The target was the chromophore lyase CpcS/CpeS from Cyanophyceae.

Target sequence: MPQSLVSRVIPSRIQLDSSLRRWFARNLGLWRSRRLYFFADGEALRVDMMLRVEAFSEPVEGESAYRFTWWPENDFEFFERHPRFVPTGTMEAYLCGHQLRRSRGYLCGSPTKSQIRQVDEHELIFESHYQEWDILEHIRLVDQDRYRARSIYSWKDGVLELAETHHEIRVEEAGATLP

Starting minibinder sequence: NKKEFLYELLLKMRKMMRKVFIELAKEDGIDLAMFEKEFDWSARNSARAIGVNEEDFQKIKEEVKAAT

Modelled complex:
Amino acid sequence: MPQSLVSRVIPSRIQLDSSLRRWFARNLGLWRSRRLYFFADGEALRVDMMLRVEAFSEPVEGESAYRFTWWPENDFEFFERHPRFVPTGTMEAYLCGHQLRRSRGYLCGSPTKSQIRQVDEHELIFESHYQEWDILEHIRLVDQDRYRARSIYSWKDGVLELAETHHEIRVEEAGATLP
Amino acid sequence: NKKEFLYELLLKMRKMMRKVFIELAKEDGIDLAMFEKEFDWSARNSARAIGVNEEDFQKIKEEVKAAT
Repeated sequence: MPQSLVSRVIPSRIQLDSSLRRWFARNLGLWRSRRLYFFADGEALRVDMMLRVEAFSEPVEGESAYRFTWWPENDFEFFERHPRFVPTGTMEAYLCGHQLRRSRGYLCGSPTKSQIRQVDEHELIFESHYQEWDILEHIRLVDQDRYRARSIYSWKDGVLELAETHHEIRVEEAGATLP
Repeated sequence: NKKEFLYELLLKMRKMMRKVFIELAKEDGIDLAMFEKEFDWSARNSARAIGVNEEDFQKIKEEVKAAT
């Protein structure tokens, strides 16, 4: 490991874990998700989804666990055109240091891992590399966590095959207590 | 060519995103300029990620503003 820059770049493991756990906690709740998909052939499609993010009990010490559940609000025939995408589903995600272990990947049903880089207190970058895919995702929390902005870029064998933007609005749920 | 393709892709993405932002601002009663300000930095990073240089990114930004 090069000595000259390491101390400026890498916070302590405990310090980094705490910051990431705080960030993930800010995502909890119900969201309306407005998604745009841009395919390599020039096709551009919209799909409106619901997304729920929950924390759940983690049996493994040192990990934080989250469940992401999605279902359609208005699919605009998206799933008929692209049946590889799952219209309703769930993904378990385990935060371990600066790695997120996912029960399923972005474009596959198999478990994957993402490396996390924190840009600032509001924005994370997720990098995933598996099979022929390299995937980069930016997620930024906006306006006191009222909005989530996501951009996802998927390269297949070095060629950009798919770009996505997801804009997600927090939904107030009945009986919720204000902070 | 590749440069032209990525330029047109980012331009299309930004145009469609702005339409979504206008819709969301209307539905939620928020300032469109606030959305654009908060996402400018993230949008710049996205341009870098797909290989659109700073000059083209700024040109795309102005084109999107003029078109919407």

All structures were computed, so every effect on binding is a prediction rather than a measurement.

## Variant 1: F5E/S42H

The binder was altered by F5E/S42H, and its predicted grip on the target tightened. Ser42, in the binder's second helix, had no lasting partner. Histidine reached target His138, Arg140, Ala149, Arg150 and Ser151, hydrogen bonding to the backbones of His138 and Ala149. In the first helix, Phe5 had only grazed target Ala40, and glutamate made no steady contact. The new ring was thus the likelier source of the gain, although neither edit was tested alone. This variant became the running best.

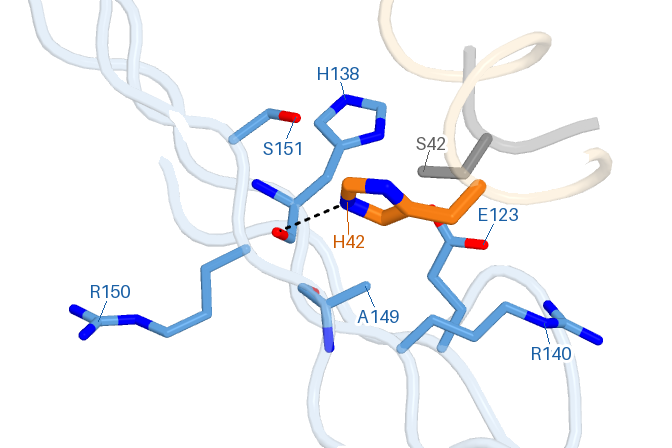
S42H, with the old side chain in gray, the new one in orange and target residues, including His138, Arg140 and Ala149, in blue. Each close-up shows one of several predicted models, with close polar atoms joined by dashes; some don't hold up in repeat predictions, and the text doesn't count them.

## Variant 2: K12M/A49M

With K12M/A49M in place, the binder was predicted to bind far worse, and both edits were dropped. Binder Lys12, in the first helix, had rested against target Phe38 and hydrogen bonded to the backbone of Gly42. Methionine, whose side chain cannot donate such a bond, kept only the packing. Binder Met49 gained contact with target Ile125, Leu136 and His138. The missing bond may explain the loss, but so may the added bulk at position 49.

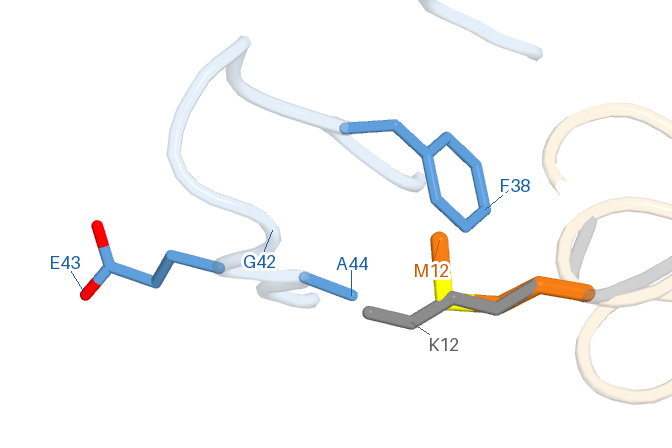
K12M beside target Phe38, Gly42, Glu43 and Ala44.

## Variant 3: H42F/Q58E

The H42F/Q58E edits left the predicted affinity about the same and were not retained. Binder Phe42 covered the same target residues as histidine, plus Glu123 and Ile139, but lacked its hydrogen bonds. Broader packing may have made up for them. Position 58, in the binder's third helix, had no steady partner in either form.

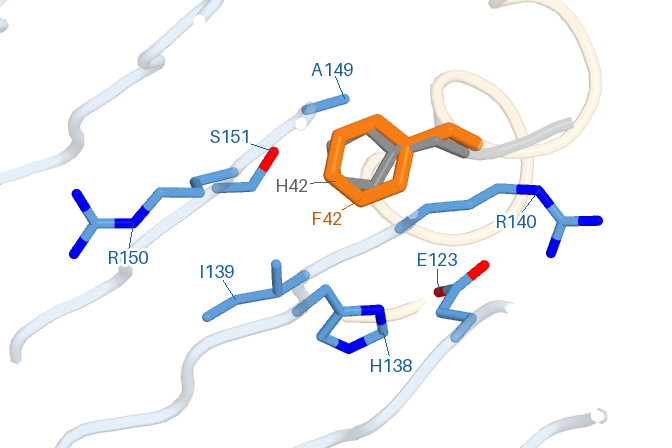
H42F among target residues including Glu123, His138, Ile139 and Ala149.

## Variant 4: M16F/M34W

After M16F/M34W, the interface was predicted to be far less stable, and the variant was set aside. Binder Met16 had lain against target Leu36, Phe38 and Ala44; phenylalanine kept these and added Leu45. Binder Trp34 met target Val142 and Asp143, where methionine had hardly engaged. However, binder Lys12, Met17 and Val20 each lost packing, suggesting that one or both rigid rings disturbed the seating of the first helix.

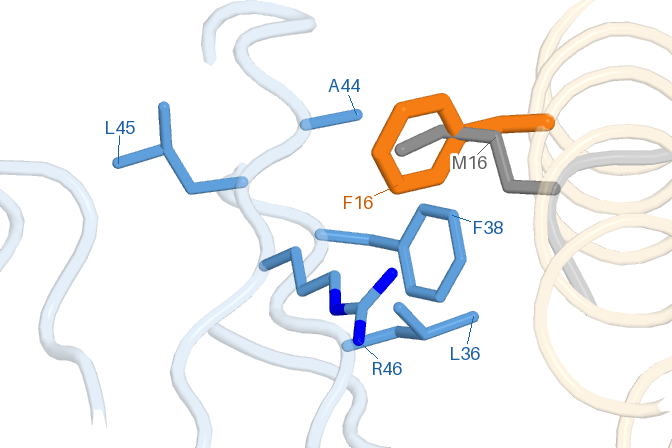
M16F beside target Leu36, Phe38, Ala44 and Leu45.

## Variant 5: H42Y/S46K

What H42Y/S46K did was reduce predicted binding sharply, so the running best stood. Binder Tyr42 only brushed target Ser151, giving up the broad contact made by histidine. Binder Ser46 had hydrogen bonded to target Ser151 and Tyr153, whereas lysine merely lay against them. A long, charged chain one turn from position 42 may have displaced the ring, though the two effects could not be separated.

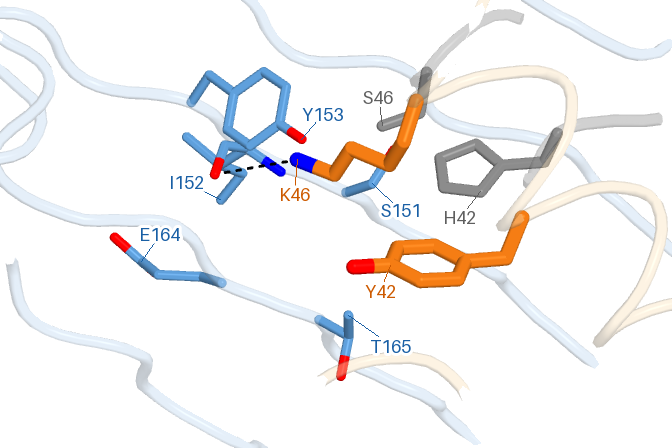
H42Y/S46K near target Ser151, Tyr153 and Thr165, with the old binder laid onto the new pose.

## Variant 6: I22E/A25S

Altering the binder by I22E/A25S tightened its modeled grip. Neither first-helix position made steady contact with the target before or after, so direct contacts did not explain the gain. The pose shifted, however: binder Leu9 reached target Ala163, binder Met13 moved from Ala163 to target Thr165, and binder Met16 added target Leu45. Binder Met17 and Val20 lost some packing. Both edits joined F5E/S42H in the new running best.

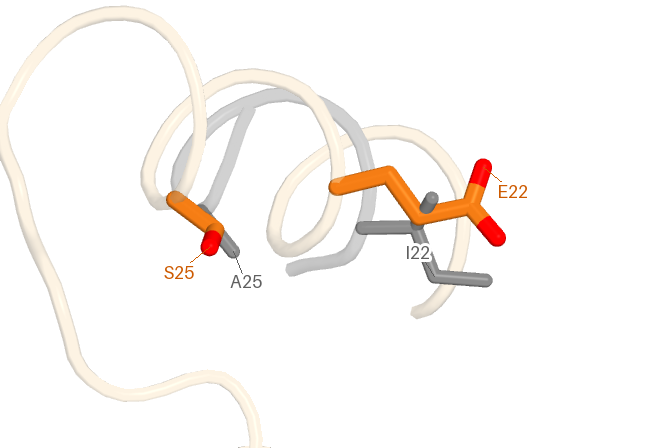
I22E/A25S, with no target residue close enough to be drawn.

## Variant 7: E8K/S46A

With E8K/S46A in place, the binder was expected to bind about as well as before, and neither edit was kept. Binder position 8 had no regular partner with either charge. Binder Ala46 still touched target Tyr153 but lost the hydrogen bonds that serine had made to it. Either those bonds mattered little, or gains elsewhere, such as a salt bridge from binder Glu23 to target Arg34, offset them.

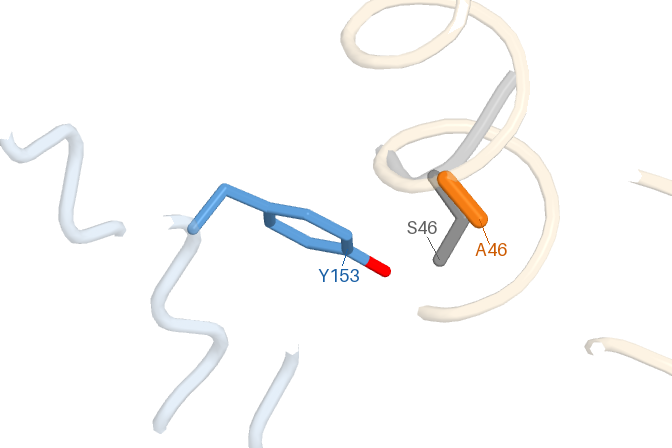
S46A beside target Tyr153.

## Variant 8: L24Y/E38D

The L24Y/E38D edits did not appreciably alter the computed affinity and were left behind. Binder Leu24 had touched target Ile169; tyrosine also reached Arg32, Arg34 and His167 and hydrogen bonded to their backbones. Binder Asp38 stayed against target Tyr147 and added hydrogen bonds to it and His167. Losses elsewhere, including the contact of binder Phe21 with target His167, may have canceled these gains.

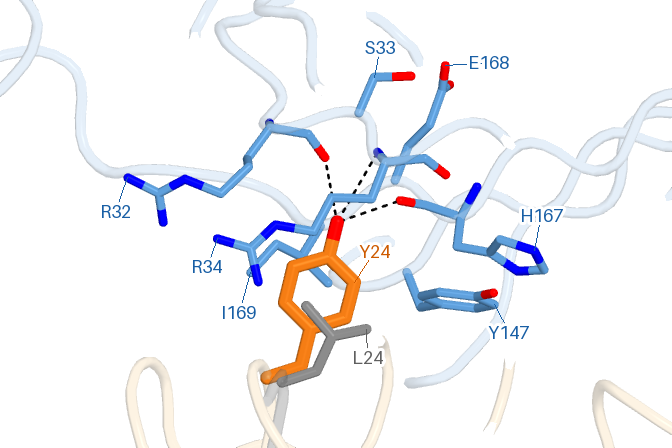
L24Y among target residues including Arg32, Arg34, His167 and Ile169.

## Variant 9: K2N/V20I

The interface after K2N/V20I was predicted to be less stable, and the running best was unchanged. Binder position 2 made no lasting contact in either form. Binder Val20 had sat against target Arg34, Arg46 and His167, and isoleucine exchanged His167 for Leu36. The pose shifted, undoing the contacts that binder Leu9, Met13 and Met16 had gained in variant 6. The slightly larger side chain may have been enough to reseat the helix.

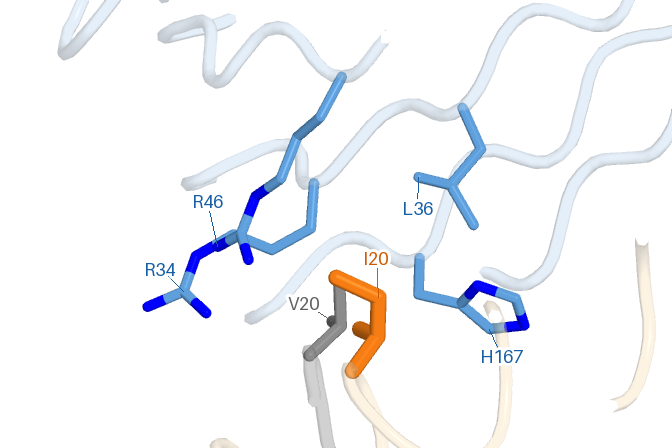
V20I beside target Arg34, Leu36, Arg46 and His167.

## Variant 10: E38I/A49G

In essence, E38I/A49G left predicted binding as it was, and the edits were not adopted. Binder Ile38 lay against target Tyr147 just as glutamate had, suggesting that charge was dispensable there. Binder Ala49 had contacted target Tyr153 and Trp155, whereas glycine only skimmed Trp155, at no evident net cost.

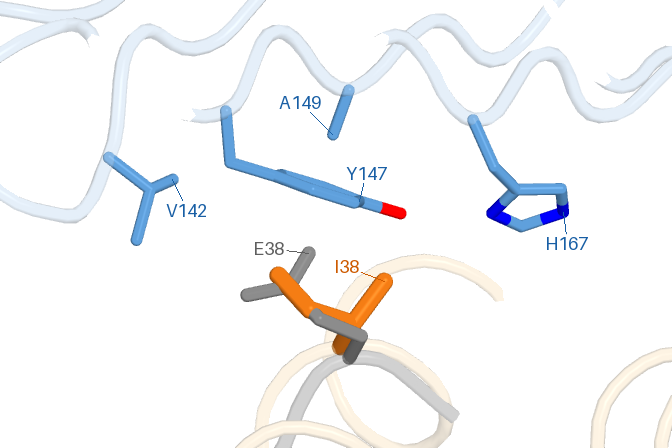
E38I beside target Val142, Tyr147, Ala149 and His167.

## Variant 11: K12L/M34L

The binder was altered by K12L/M34L, and its predicted grip loosened greatly. Binder Leu12 preserved the packing against target Phe38 but lost the hydrogen bond to Gly42. Binder position 34 moved from target Tyr147 to Asp143, and the pose shifted. The parallel with variant 2 pointed to the lysine's hydrogen bond, although a second edit was present each time. Both edits were discarded.

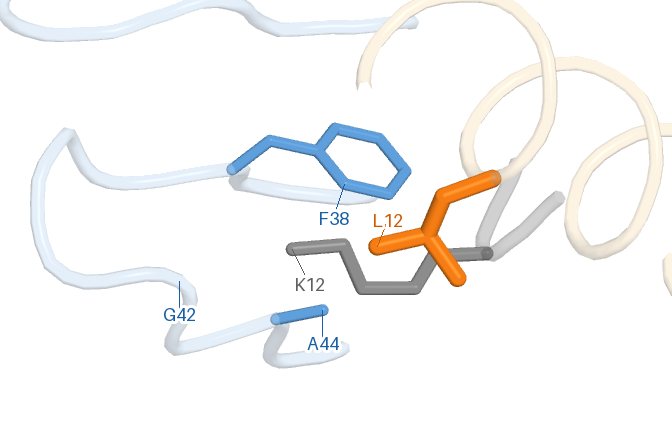
K12L beside target Phe38, Gly42 and Ala44.

## Variant 12: E8K/H42F

With E8K/H42F in place, predicted binding was about the same, so the running best remained. In that design, binder His42 lay against target Ser151, Thr165 and His167. Phenylalanine lost the hydrogen bond to Ser151, but added target Ala149 and Arg150 and retained a backbone hydrogen bond to Tyr153. As in variant 3, packing seemed able to replace polar contact. Binder Lys8 again found no steady partner.

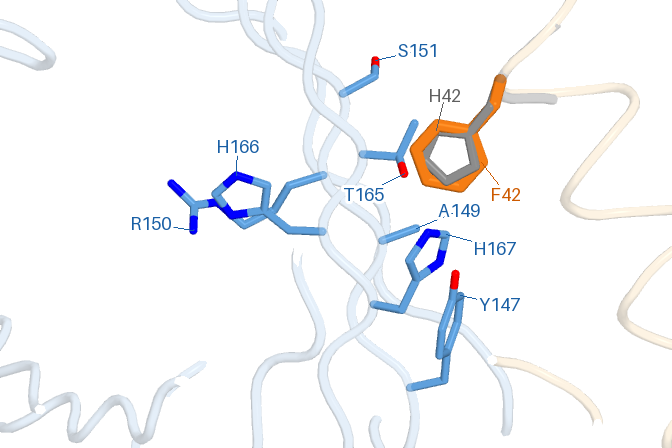
H42F among target residues including Ala149, Ser151, Thr165 and His167.

## Variant 13: L24M/W41F

The L24M/W41F edits made little difference to the expected affinity and were not carried forward. Binder Met24 extended beyond target Ile169 to Arg34, Tyr147 and His167. Binder Phe41 kept tryptophan's packing with target Glu123, Arg140 and Ala149, but lost His138 and, lacking the indole NH, the hydrogen bond to Glu123. Either the smaller ring sufficed or the two edits offset each other.

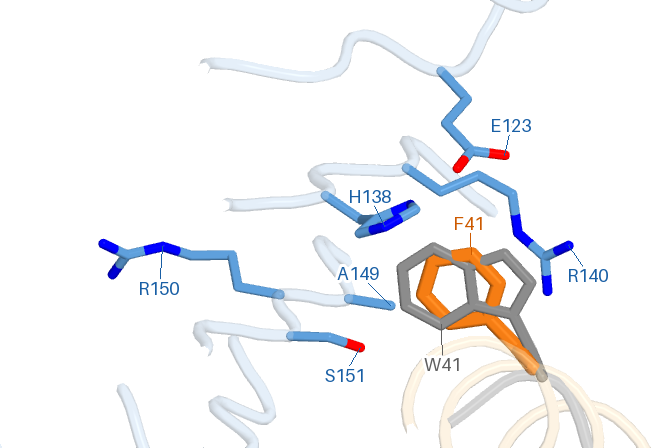
W41F among target residues including Glu123, His138, Arg140 and Ala149.

## Variant 14: E5L/H42Y

After E5L/H42Y, the modeled interface was about as stable as before, and neither edit was retained. Binder position 5 only grazed target Leu160 in both forms. Binder Tyr42 kept histidine's packing, added target Ala149 and Arg150, and hydrogen bonded to Tyr147, His167 and nearby target backbone. This tolerance of tyrosine cast suspicion on S46K in variant 5, although that variant came from an earlier running best.

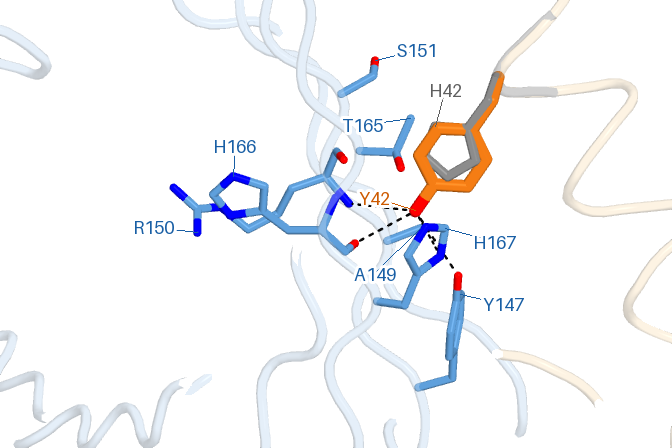
H42Y among target residues including Tyr147, Arg150, His166 and His167.

## Variant 15: L24F/E38L

The net effect of L24F/E38L was to leave predicted binding much as it was, and the edits were not kept. Binder Phe24 added target Arg34 and His167 to the existing contact with Ile169, while binder Leu38 met target Ala149 instead of Tyr147. Once again, wider contact at position 24 came with no clear benefit.

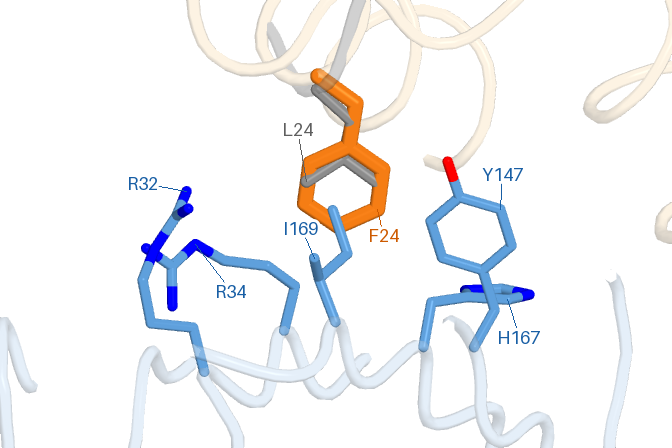
L24F among target residues including Arg34, His167 and Ile169.

## The final design

Variant 6 was the best overall. It carried F5E/I22E/A25S/S42H, had a confidently modeled interface and was predicted to bind far better than the starting design.

Final sequence: NKKEELYELLLKMRKMMRKVFEELSKEDGIDLAMFEKEFDWHARNSARAIGVNEEDFQKIKEEVKAAT

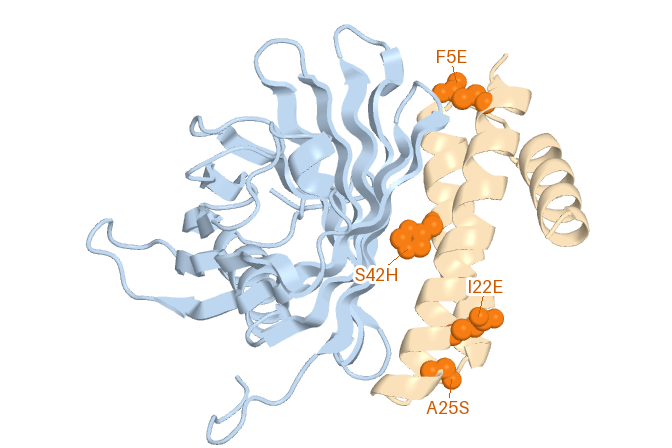
The final complex, with the target in pale blue, the binder in pale orange and the side chains that differ from the start as orange spheres.

The predictions favored two helices laid against the target's strands. On the binder's first helix, hydrophobic Leu9, Met13 and Met16 gathered around target Phe38, while binder Met17, Val20 and Phe21 met target His167. Acidic residues completed this face: binder Glu23 paired with target Arg46, and binder Glu27 and Asp28 with target Arg32. Of these positions, only 16 and 20 were varied. Lysine appeared best suited to binder position 12, where it supplied both packing and a hydrogen bond to target Gly42. Binder Glu22 and Ser25 were favored as a pair despite lacking direct contacts.

On the second helix, the predictions favored a ring at binder position 42 near target Ser151, with histidine, phenylalanine and tyrosine faring similarly in the final background. They also supported an aromatic residue at binder position 41 and small residues at 46 and 49, near target Tyr153 and Trp155. Binder positions 24 and 38 accepted varied side chains.

The edits to avoid, with the caution that each was tested alongside another, were a nonpolar replacement for binder Lys12, larger residues at 16 or 20, tryptophan or leucine at 34, and long side chains at 46 or 49.